Antibody Fv variants against human mitochondrial CDGSH iron-sulfur domain-containing protein 3

The target, CDGSH iron-sulfur domain-containing protein 3: ARDLNPRRDISSWLAQWFPRTPARSVVALKTPIKVELVAGKTYRWCVCGRSKKQPFCDGSHFFQRTGLSPLKFKAQETRMVALCTCKATQRPPYCDGTHRSERVQKAEVGSPL

The starting Fv, numbered sequentially along each chain: VH: QVQLVQSGAEVKKPGSSVKVSCKASGYTSSNSNSHWVRQAPGQGLEWMGIISIDDGLTYYNQRFKGRVTITADESTSTAYMELSSLRSEDTAVYYCAREKVRGLLLHYWGQGTLVTVSS VL: DIVMTQTPLSLSVTPGQPASISCRSSQSLVDEDGYTYLHWYLQKPGQSPQLLIYKVSNRASGVPDRFSGSGSGTDFTLKISRVEAEDVGVYYCMQTSKLPDTFGQGTKLEIK

Predicted starting complex, target first:
């Protein structure tokens, strides 16, 4: 049967071609953080879940050698948004409601899902 | 393919500084880490430090006690290593190396830059 | 810092004979993902180091199958099943499990 999880396929493929498999993201918080994005400004969303400055990168991904990188994005307009902190959103960096799921709500903060 | 080309050999006096450049070409990812490794004549490899090219984060080997500064210019794909307060013991070939991806593996190496420290 | 200790520091081998180089780390190199971040490099005379083996046992592209790596935890071995003249140089083990990255002292391989 076909493997329907492209993230798992990509991770296995990366390990085959690259010497390090990235660490799994951890749940940083169980509720998103609302921030005002400023048009034209570049932001670095924490992917690994280890930043002390959620929802944004503080360098933890590098110093802890996770193999993950922050998600860099430029705001197209000034507006209030809710940014994911559970690190399980299907629409990174934005909250899509995934934090409300039973899986996230039962997870331990600081652990992968 | 990927090439790392370093600046030319230098002759320096004790107490001065040297800055070695390392330009990458043919690289397909800006999310790589750049490393610096040195080798004194007849000696082994000594890891000096690392920089994340795209975010400028660094980590240095404490043996250099703050004498090493590693920087990068992402727009030119060039990394720099500056070693200050040079001593004769700093005479070495200095290599830059880059990871293929953020894989914690020094895959690509420059040709080396000889720095000679003598009075 | 993780200390990497190689033995022997020098090795003289008749062409066609096997060679074996040991590397020991002062602490485990196994990461959270279950992989062991121990690598082997060869520096041929007058050249920059080149990758031979990564994550204990994986040969880098273009590396002949006479080279093999093995080991676990803190004890690792590089083997060359039949040494050839082109294999001369200095072999280094390296760990990238924890900062700072560290190398072994090197093992010089010569042909008798």
């Amino acid at each position: 049967a076909r493997d329907l999880n492209p993230r798992r396929d990509i991770s296995s493929w990366l390990a085959q071609w690259f010497p390090r498999t990235p660490a799994r993201s951890v749940v940083a918080l169980k509720t998103p953080i609302k921030v005002e994005l400023v048009a034209g400004k570049t932001y670095r969303w924490c992917v690994c879940g280890r930043s002390k400055k959620q929802p944004f990168c503080d360098g933890s991904h590098f110093f802890q050698r996770t193999g993950l990188s922050p998600l860099k994005f430029k705001a197209q307009e000034t507006r209030m948004v809710a940014l994911c902190t559970c690190k399980a959103t299907q629409r990174p960096p934005y909250c899509d409601g995934t934090h409300r799921s039973e899986r996230v709500q039962k997870a331990e903060v600081g652990s992968p899902l | 393919q990927v090439q790392l080309v370093q600046s030319g050999a230098e002759v320096k006096k004790p107490g001065s500084s040297v800055k070695v450049s390392c330009k990458a070409s043919g690289y397909t990812s800006s999310n790589s880490n750049s490393h610096w490794v040195r080798q004194a004549p007849g000696q082994g490899l000594e890891w000096m430090g690392i920089i994340s090219i795209d975010d400028g984060l660094t980590y240095y080997n404490q043996r250099f006690k703050g004498r090493v500064t590693i920087t990068a210019d992402e727009s030119t794909s060039t990394a720099y290593m500056e070693l200050s307060s040079l001593r004769s013991e700093d005479t070495a070939v200095y290599y830059c190396a880059r990871e293929k991806v953020r894989g914690l593996l020094l895959h690509y190496w420059g040709q080396g830059t000889l720095v000679t420290v003598s009075s | 810092d993780i200390v990497m200790t190689q033995t022997p520091l020098s090795l003289s081998v008749t062409p066609g004979q096997p060679a074996s180089i040991s590397c020991r780390s002062s602490q485990s190199l196994v990461d959270e993902d279950g992989y062991t971040y121990l690598h082997w490099y060869l520096q041929k005379p007058g050249q920059s180091p080149q990758l031979l083996i990564y994550k204990v046992s994986n040969r880098a592209s273009g590396v002949p199958d006479r080279f093999s790596g093995s080991g676990s935890g803190t004890d690792f071995t590089l083997k060359i099943s039949r040494v050839e003249a082109e294999d001369v140089g200095v072999y280094y083990c390296m760990q990238t499990s924890k900062l700072p990255d560290t190398f072994g002292q090197g093992t010089k391989l010569e042909i008798k």

All structures and changes in binding described here were predicted by computation, and none was measured.

The first variant put aspartate in place of VH Asn31 and tyrosine in place of VH Leu105, changes predicted to be neutral for binding. The asparagine had grazed target Ser69, and the leucine had rested on target Pro19. The variant could not be placed reliably, so its contacts offered no explanation, and the starting design remained the template.

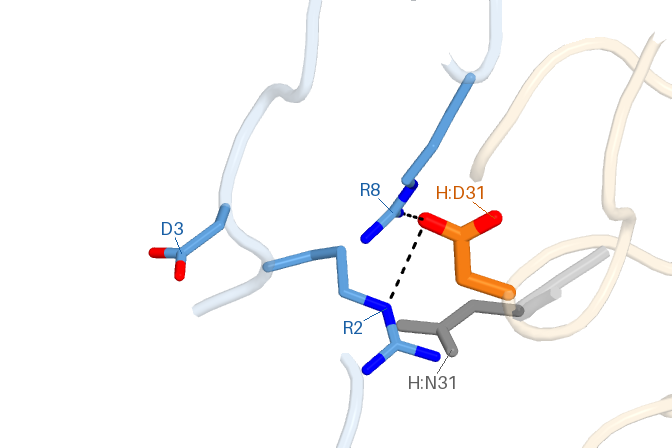
Aspartate in place of VH Asn31 near target Arg2, Asp3 and Arg8, with the old binder overlaid on the new pose, the old side chain gray, the new orange and target residues blue. These views use one predicted model apiece and draw its polar contacts as dashes; only those that persist from model to model count as bonds in the text.

Tryptophan in place of VH Asn33, with arginine in place of VH Tyr59, amounted to a predicted loss for binding. The asparagine had brushed target Phe62, and the tyrosine had lain against target Phe63. Trading an aromatic partner for a charge may have been costly, but no dependable pose emerged to show it. Neither change was kept.

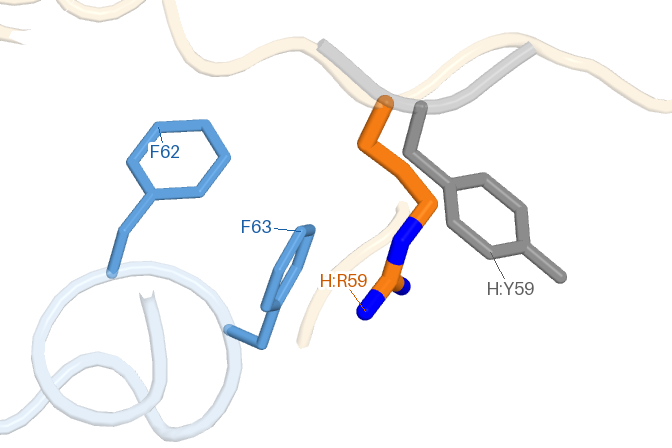
Arginine in place of VH Tyr59, with target Phe62 and Phe63.

With lysine in place of VL Asp33, the target was predicted to be engaged slightly better than by the template. The aspartate, in CDR-L1, had scarcely reached target Arg20 and Thr21. The lysine hydrogen-bonded to the backbone of target Pro22 and lay along target Arg24, suggesting that reach mattered more here than charge. This became the template.

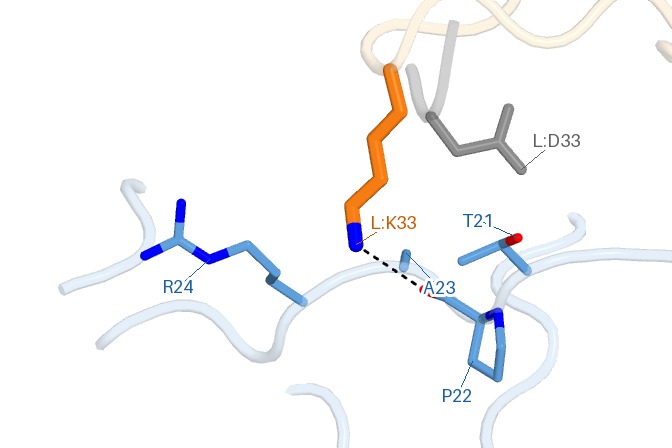
Lysine in place of VL Asp33 beside target Thr21 to Arg24, with the old binder overlaid on the new pose.

Applied to that template, tyrosine in place of VH Lys100 and threonine in place of VL Lys33 were computed to be binding-neutral. The VH side chain moved from target Gln16 to Pro19, while the threonine gave up the lysine's contacts for target Ala23. New contacts from VH Val101 and VH Arg102 to target Arg20 may have offset that loss. The template stood.

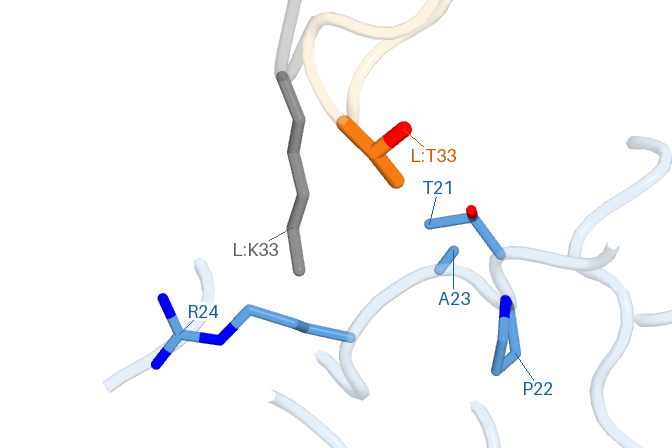
Threonine in place of VL Lys33, with target Thr21, Pro22, Ala23 and Arg24.

For phenylalanine in place of VL Lys33 and valine in place of VL Tyr35, the predicted binding verdict was favorable. The pose shifted, and the phenylalanine settled against target Arg24 and Pro112, without the lysine's hydrogen bond. The valine made no lasting contact, whereas the tyrosine had met target Thr21. An aromatic ring plausibly suits arginine and proline surfaces while avoiding like-charge repulsion, though neither change was isolated. Both entered the template.

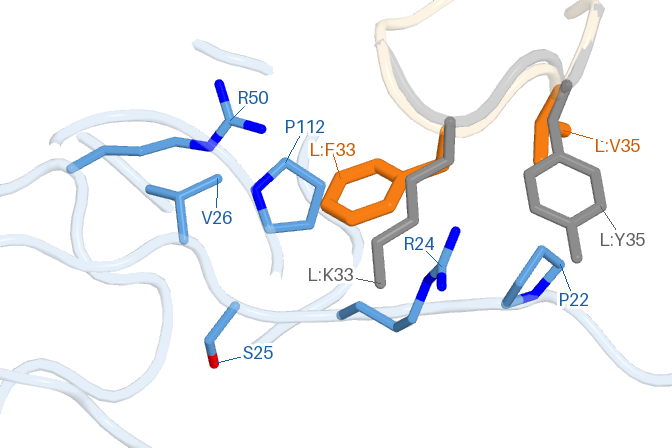
Phenylalanine in place of VL Lys33 and valine in place of VL Tyr35 near target Pro22, Arg24 and Pro112, with the old binder overlaid on the new pose.

Isoleucine in place of VH Asn33 and methionine in place of VH Thr58 hurt predicted binding. The isoleucine sat against target Phe62 as the asparagine had, and the methionine, like the threonine, only skimmed target Phe62 and Phe63. The cost seemed indirect: although VL Phe33 gained target Val26, VH Asp55 lost its salt bridge to target Arg44 and VH Tyr59 left target Phe63. Both changes were dropped.

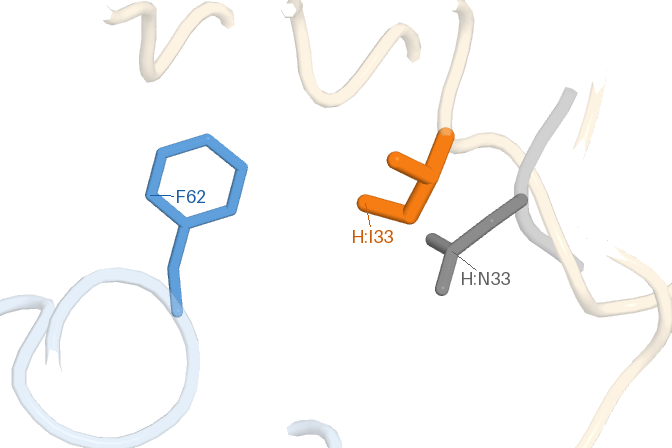
Isoleucine in place of VH Asn33, with target Phe62.

Aspartate in place of VH Asn31, this time alone, was a non-event for modelled binding. Neither side chain held a steady contact. Elsewhere, new contacts with target Gly67 and Arg7 came with the loss of a backbone hydrogen bond from VL Thr96 to target Arg65. The template was unchanged.

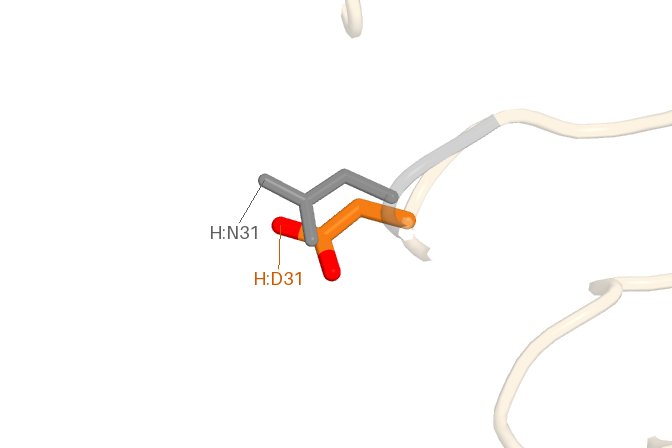
Aspartate in place of VH Asn31, with the old binder overlaid on the new pose and no target residue near enough to draw.

With glutamate in place of VH Asp55 and arginine in place of VH Lys100, predicted engagement was better than the template's. The glutamate, in CDR-H2, kept the aspartate's salt bridge to target Arg44 and hydrogen bond to target His61, and neither residue at VH 100 touched the target consistently. The longer acid may have reached its partners more comfortably, but the contacts did not explain the gain. Both changes were carried forward.

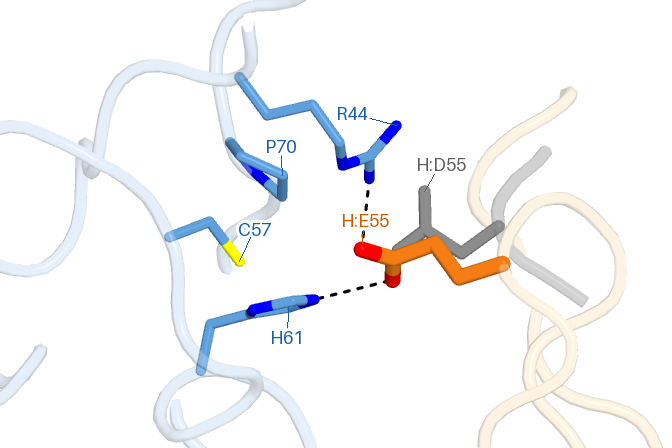
Glutamate in place of VH Asp55, with target Arg44, Cys57, His61 and Pro70.

On the new template, valine in place of VH Ser32 and aspartate in place of VH Glu55 were predicted to be binding-neutral. VH 32 had no stable contact before or after. The shorter acid now barely reached target Arg44 and His61, but VH Asp54 took over the salt bridge, perhaps compensating. The template kept its serine and glutamate.

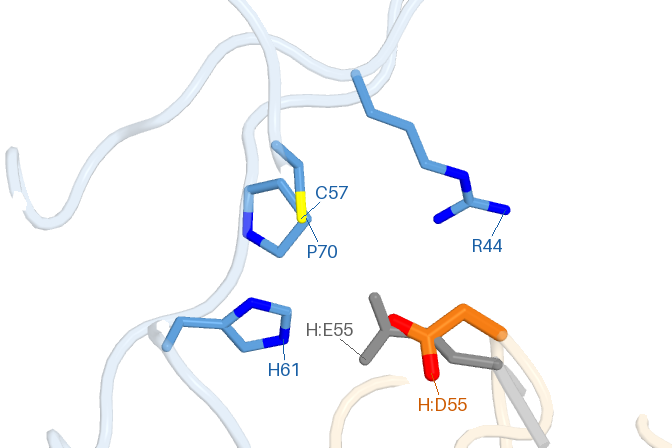
Aspartate in place of VH Glu55, with target Arg44, Cys57, His61 and Pro70.

For tryptophan in place of VL Glu32 and aspartate in place of VL Phe33, the computed binding verdict was unfavorable. The glutamate's salt bridge to target Arg50 went, as did the ring's packing against target Arg24 and Pro112. In a shifted pose, the tryptophan covered target Arg20, Pro22, Ala23 and Thr66, and the aspartate paired with target Arg20. These contacts apparently could not repay the losses, which extended to VH contacts with target Phe62, Phe63 and Arg65. The variant was set aside.

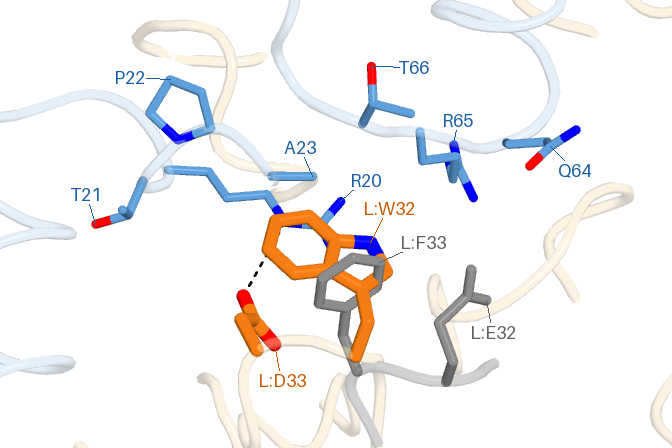
Tryptophan in place of VL Glu32 and aspartate in place of VL Phe33, with target Arg20 to Ala23 and Gln64 to Thr66.

Tyrosine in place of VL Ser97 was neutral for predicted binding. Both residues only grazed target Arg65, so the ring found no new partner from CDR-L3. Elsewhere, VH Glu55 gained packing against target His61, while VH Asn33 left target Phe62 and VH Leu57 left target Phe63. The serine stayed.

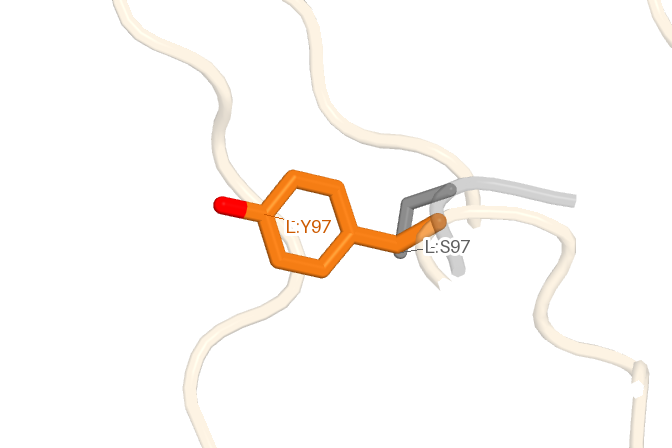
Tyrosine in place of VL Ser97, with no target residue near enough to draw.

Asparagine in place of VL Asp31 came out as a non-event for computed binding. The aspartate had formed a salt bridge with target Arg24, while the uncharged amide held no contact. New hydrogen bonds from VH Gln1 to target Trp13 and from VH Arg100 to the backbone of target Trp17 may have balanced this. The change was not adopted.

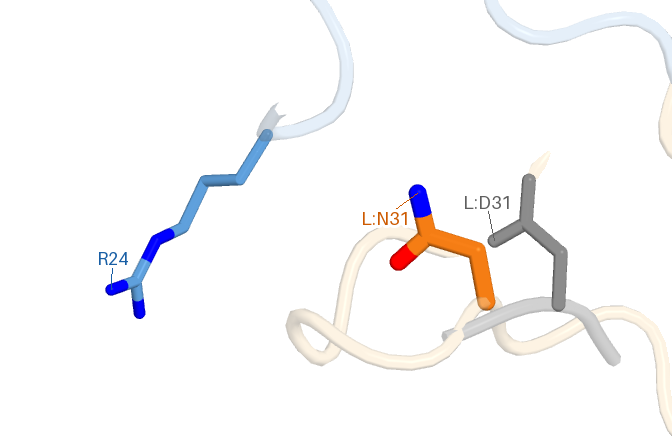
Asparagine in place of VL Asp31, with target Arg24.

With tryptophan in place of VH Ile50, the target was predicted to be engaged far worse than by the template. The isoleucine had nestled against target Phe62, and the tryptophan touched both that ring and target Arg65. Despite some gains elsewhere, salt bridges broke between VH Glu99 and target Arg65 and between VH Glu55 and target Arg44, and VH Tyr59 lost target Phe63. The bulky indole probably crowded a closely fitted site. The isoleucine was retained.

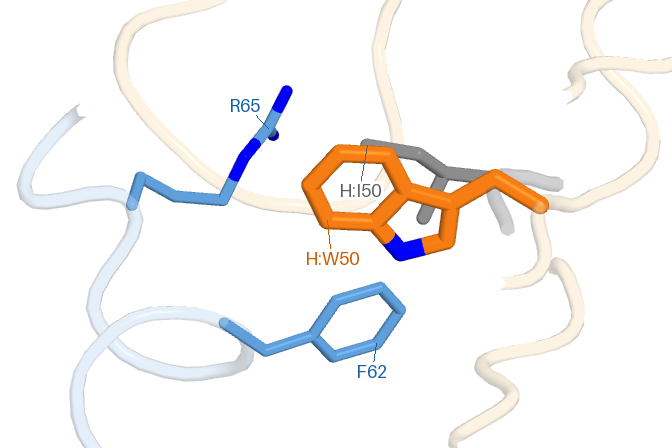
Tryptophan in place of VH Ile50, with target Phe62 and Arg65.

Applied to the template, glutamine in place of both VH Leu104 and VL Phe33 disfavored modelled binding. The leucine had lain against target Arg65 and Gly67; its replacement kept the former and hydrogen-bonded to target Arg20. The VL glutamine met target Ala23 instead of Arg24 and Pro112. The pose moved, shedding VH contacts with target Phe62 and Phe63. Lost nonpolar packing at either position could have been responsible, and neither change was kept.

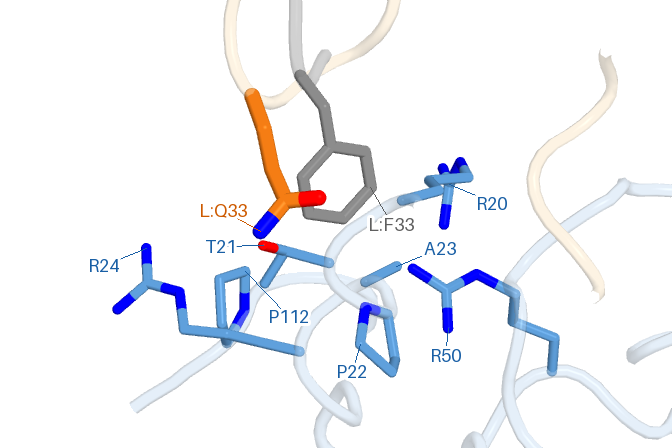
Glutamine in place of VL Phe33, with target Arg20 to Arg24, Arg50 and Pro112.

For aspartate in place of both VH Asn31 and VH Gly103, the predicted binding verdict was favorable. VH 31 still only brushed target Ser69, and VH 103 still lacked a steady partner, though VL Thr96 regained its backbone hydrogen bond to target Arg65. Added negative charge might suit this arginine-rich target, but direct contacts did not explain the result. The VH 31 change alone had been neutral on an earlier template, hinting at VH Asp103 or the combination. Both were kept.

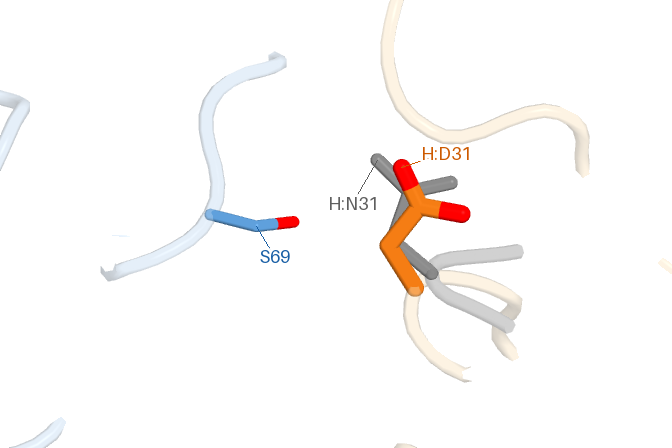
Aspartate in place of VH Asn31, with target Ser69.

That variant was the best overall, predicted to be far better than the start, with moderate confidence in its interface. It carried Asp31, Glu55, Arg100 and Asp103 in VH, and Phe33 and Val35 in VL.

Its sequence: VH: QVQLVQSGAEVKKPGSSVKVSCKASGYTSSDSNSHWVRQAPGQGLEWMGIISIDEGLTYYNQRFKGRVTITADESTSTAYMELSSLRSEDTAVYYCARERVRDLLLHYWGQGTLVTVSS VL: DIVMTQTPLSLSVTPGQPASISCRSSQSLVDEFGVTYLHWYLQKPGQSPQLLIYKVSNRASGVPDRFSGSGSGTDFTLKISRVEAEDVGVYYCMQTSKLPDTFGQGTKLEIK

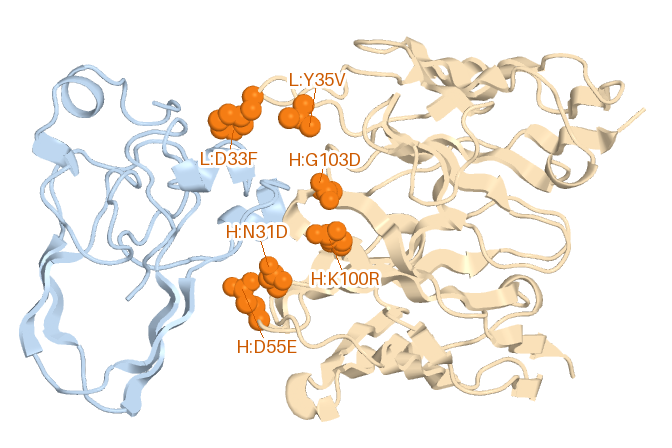
The final complex, with the target pale blue, the binder pale orange and side chains that differ from the start as orange spheres.

The predictions favored a snug, largely nonpolar surface over target Phe62 and Phe63, supplied by Asn33, Ile50, Ser52, Leu57 and Tyr59 of VH and Leu99 of VL. Around it they favored acids facing the target's basic residues: VH Asp54 and VH Glu55 at target Arg44, His61 and Lys72, VH Glu99 and VL Asp101 at target Arg65, and VL Glu32 at target Arg50. On the evidence of paired changes, they also preferred an aromatic ring at VL 33 against target Arg24 and Pro112, and leucine at VH 104 against target Arg65 and Gly67. They argued most strongly against tryptophan's bulk at VH 50, and more tentatively against replacing VL Phe33 with a polar residue or dislodging VH Tyr59 from target Phe63.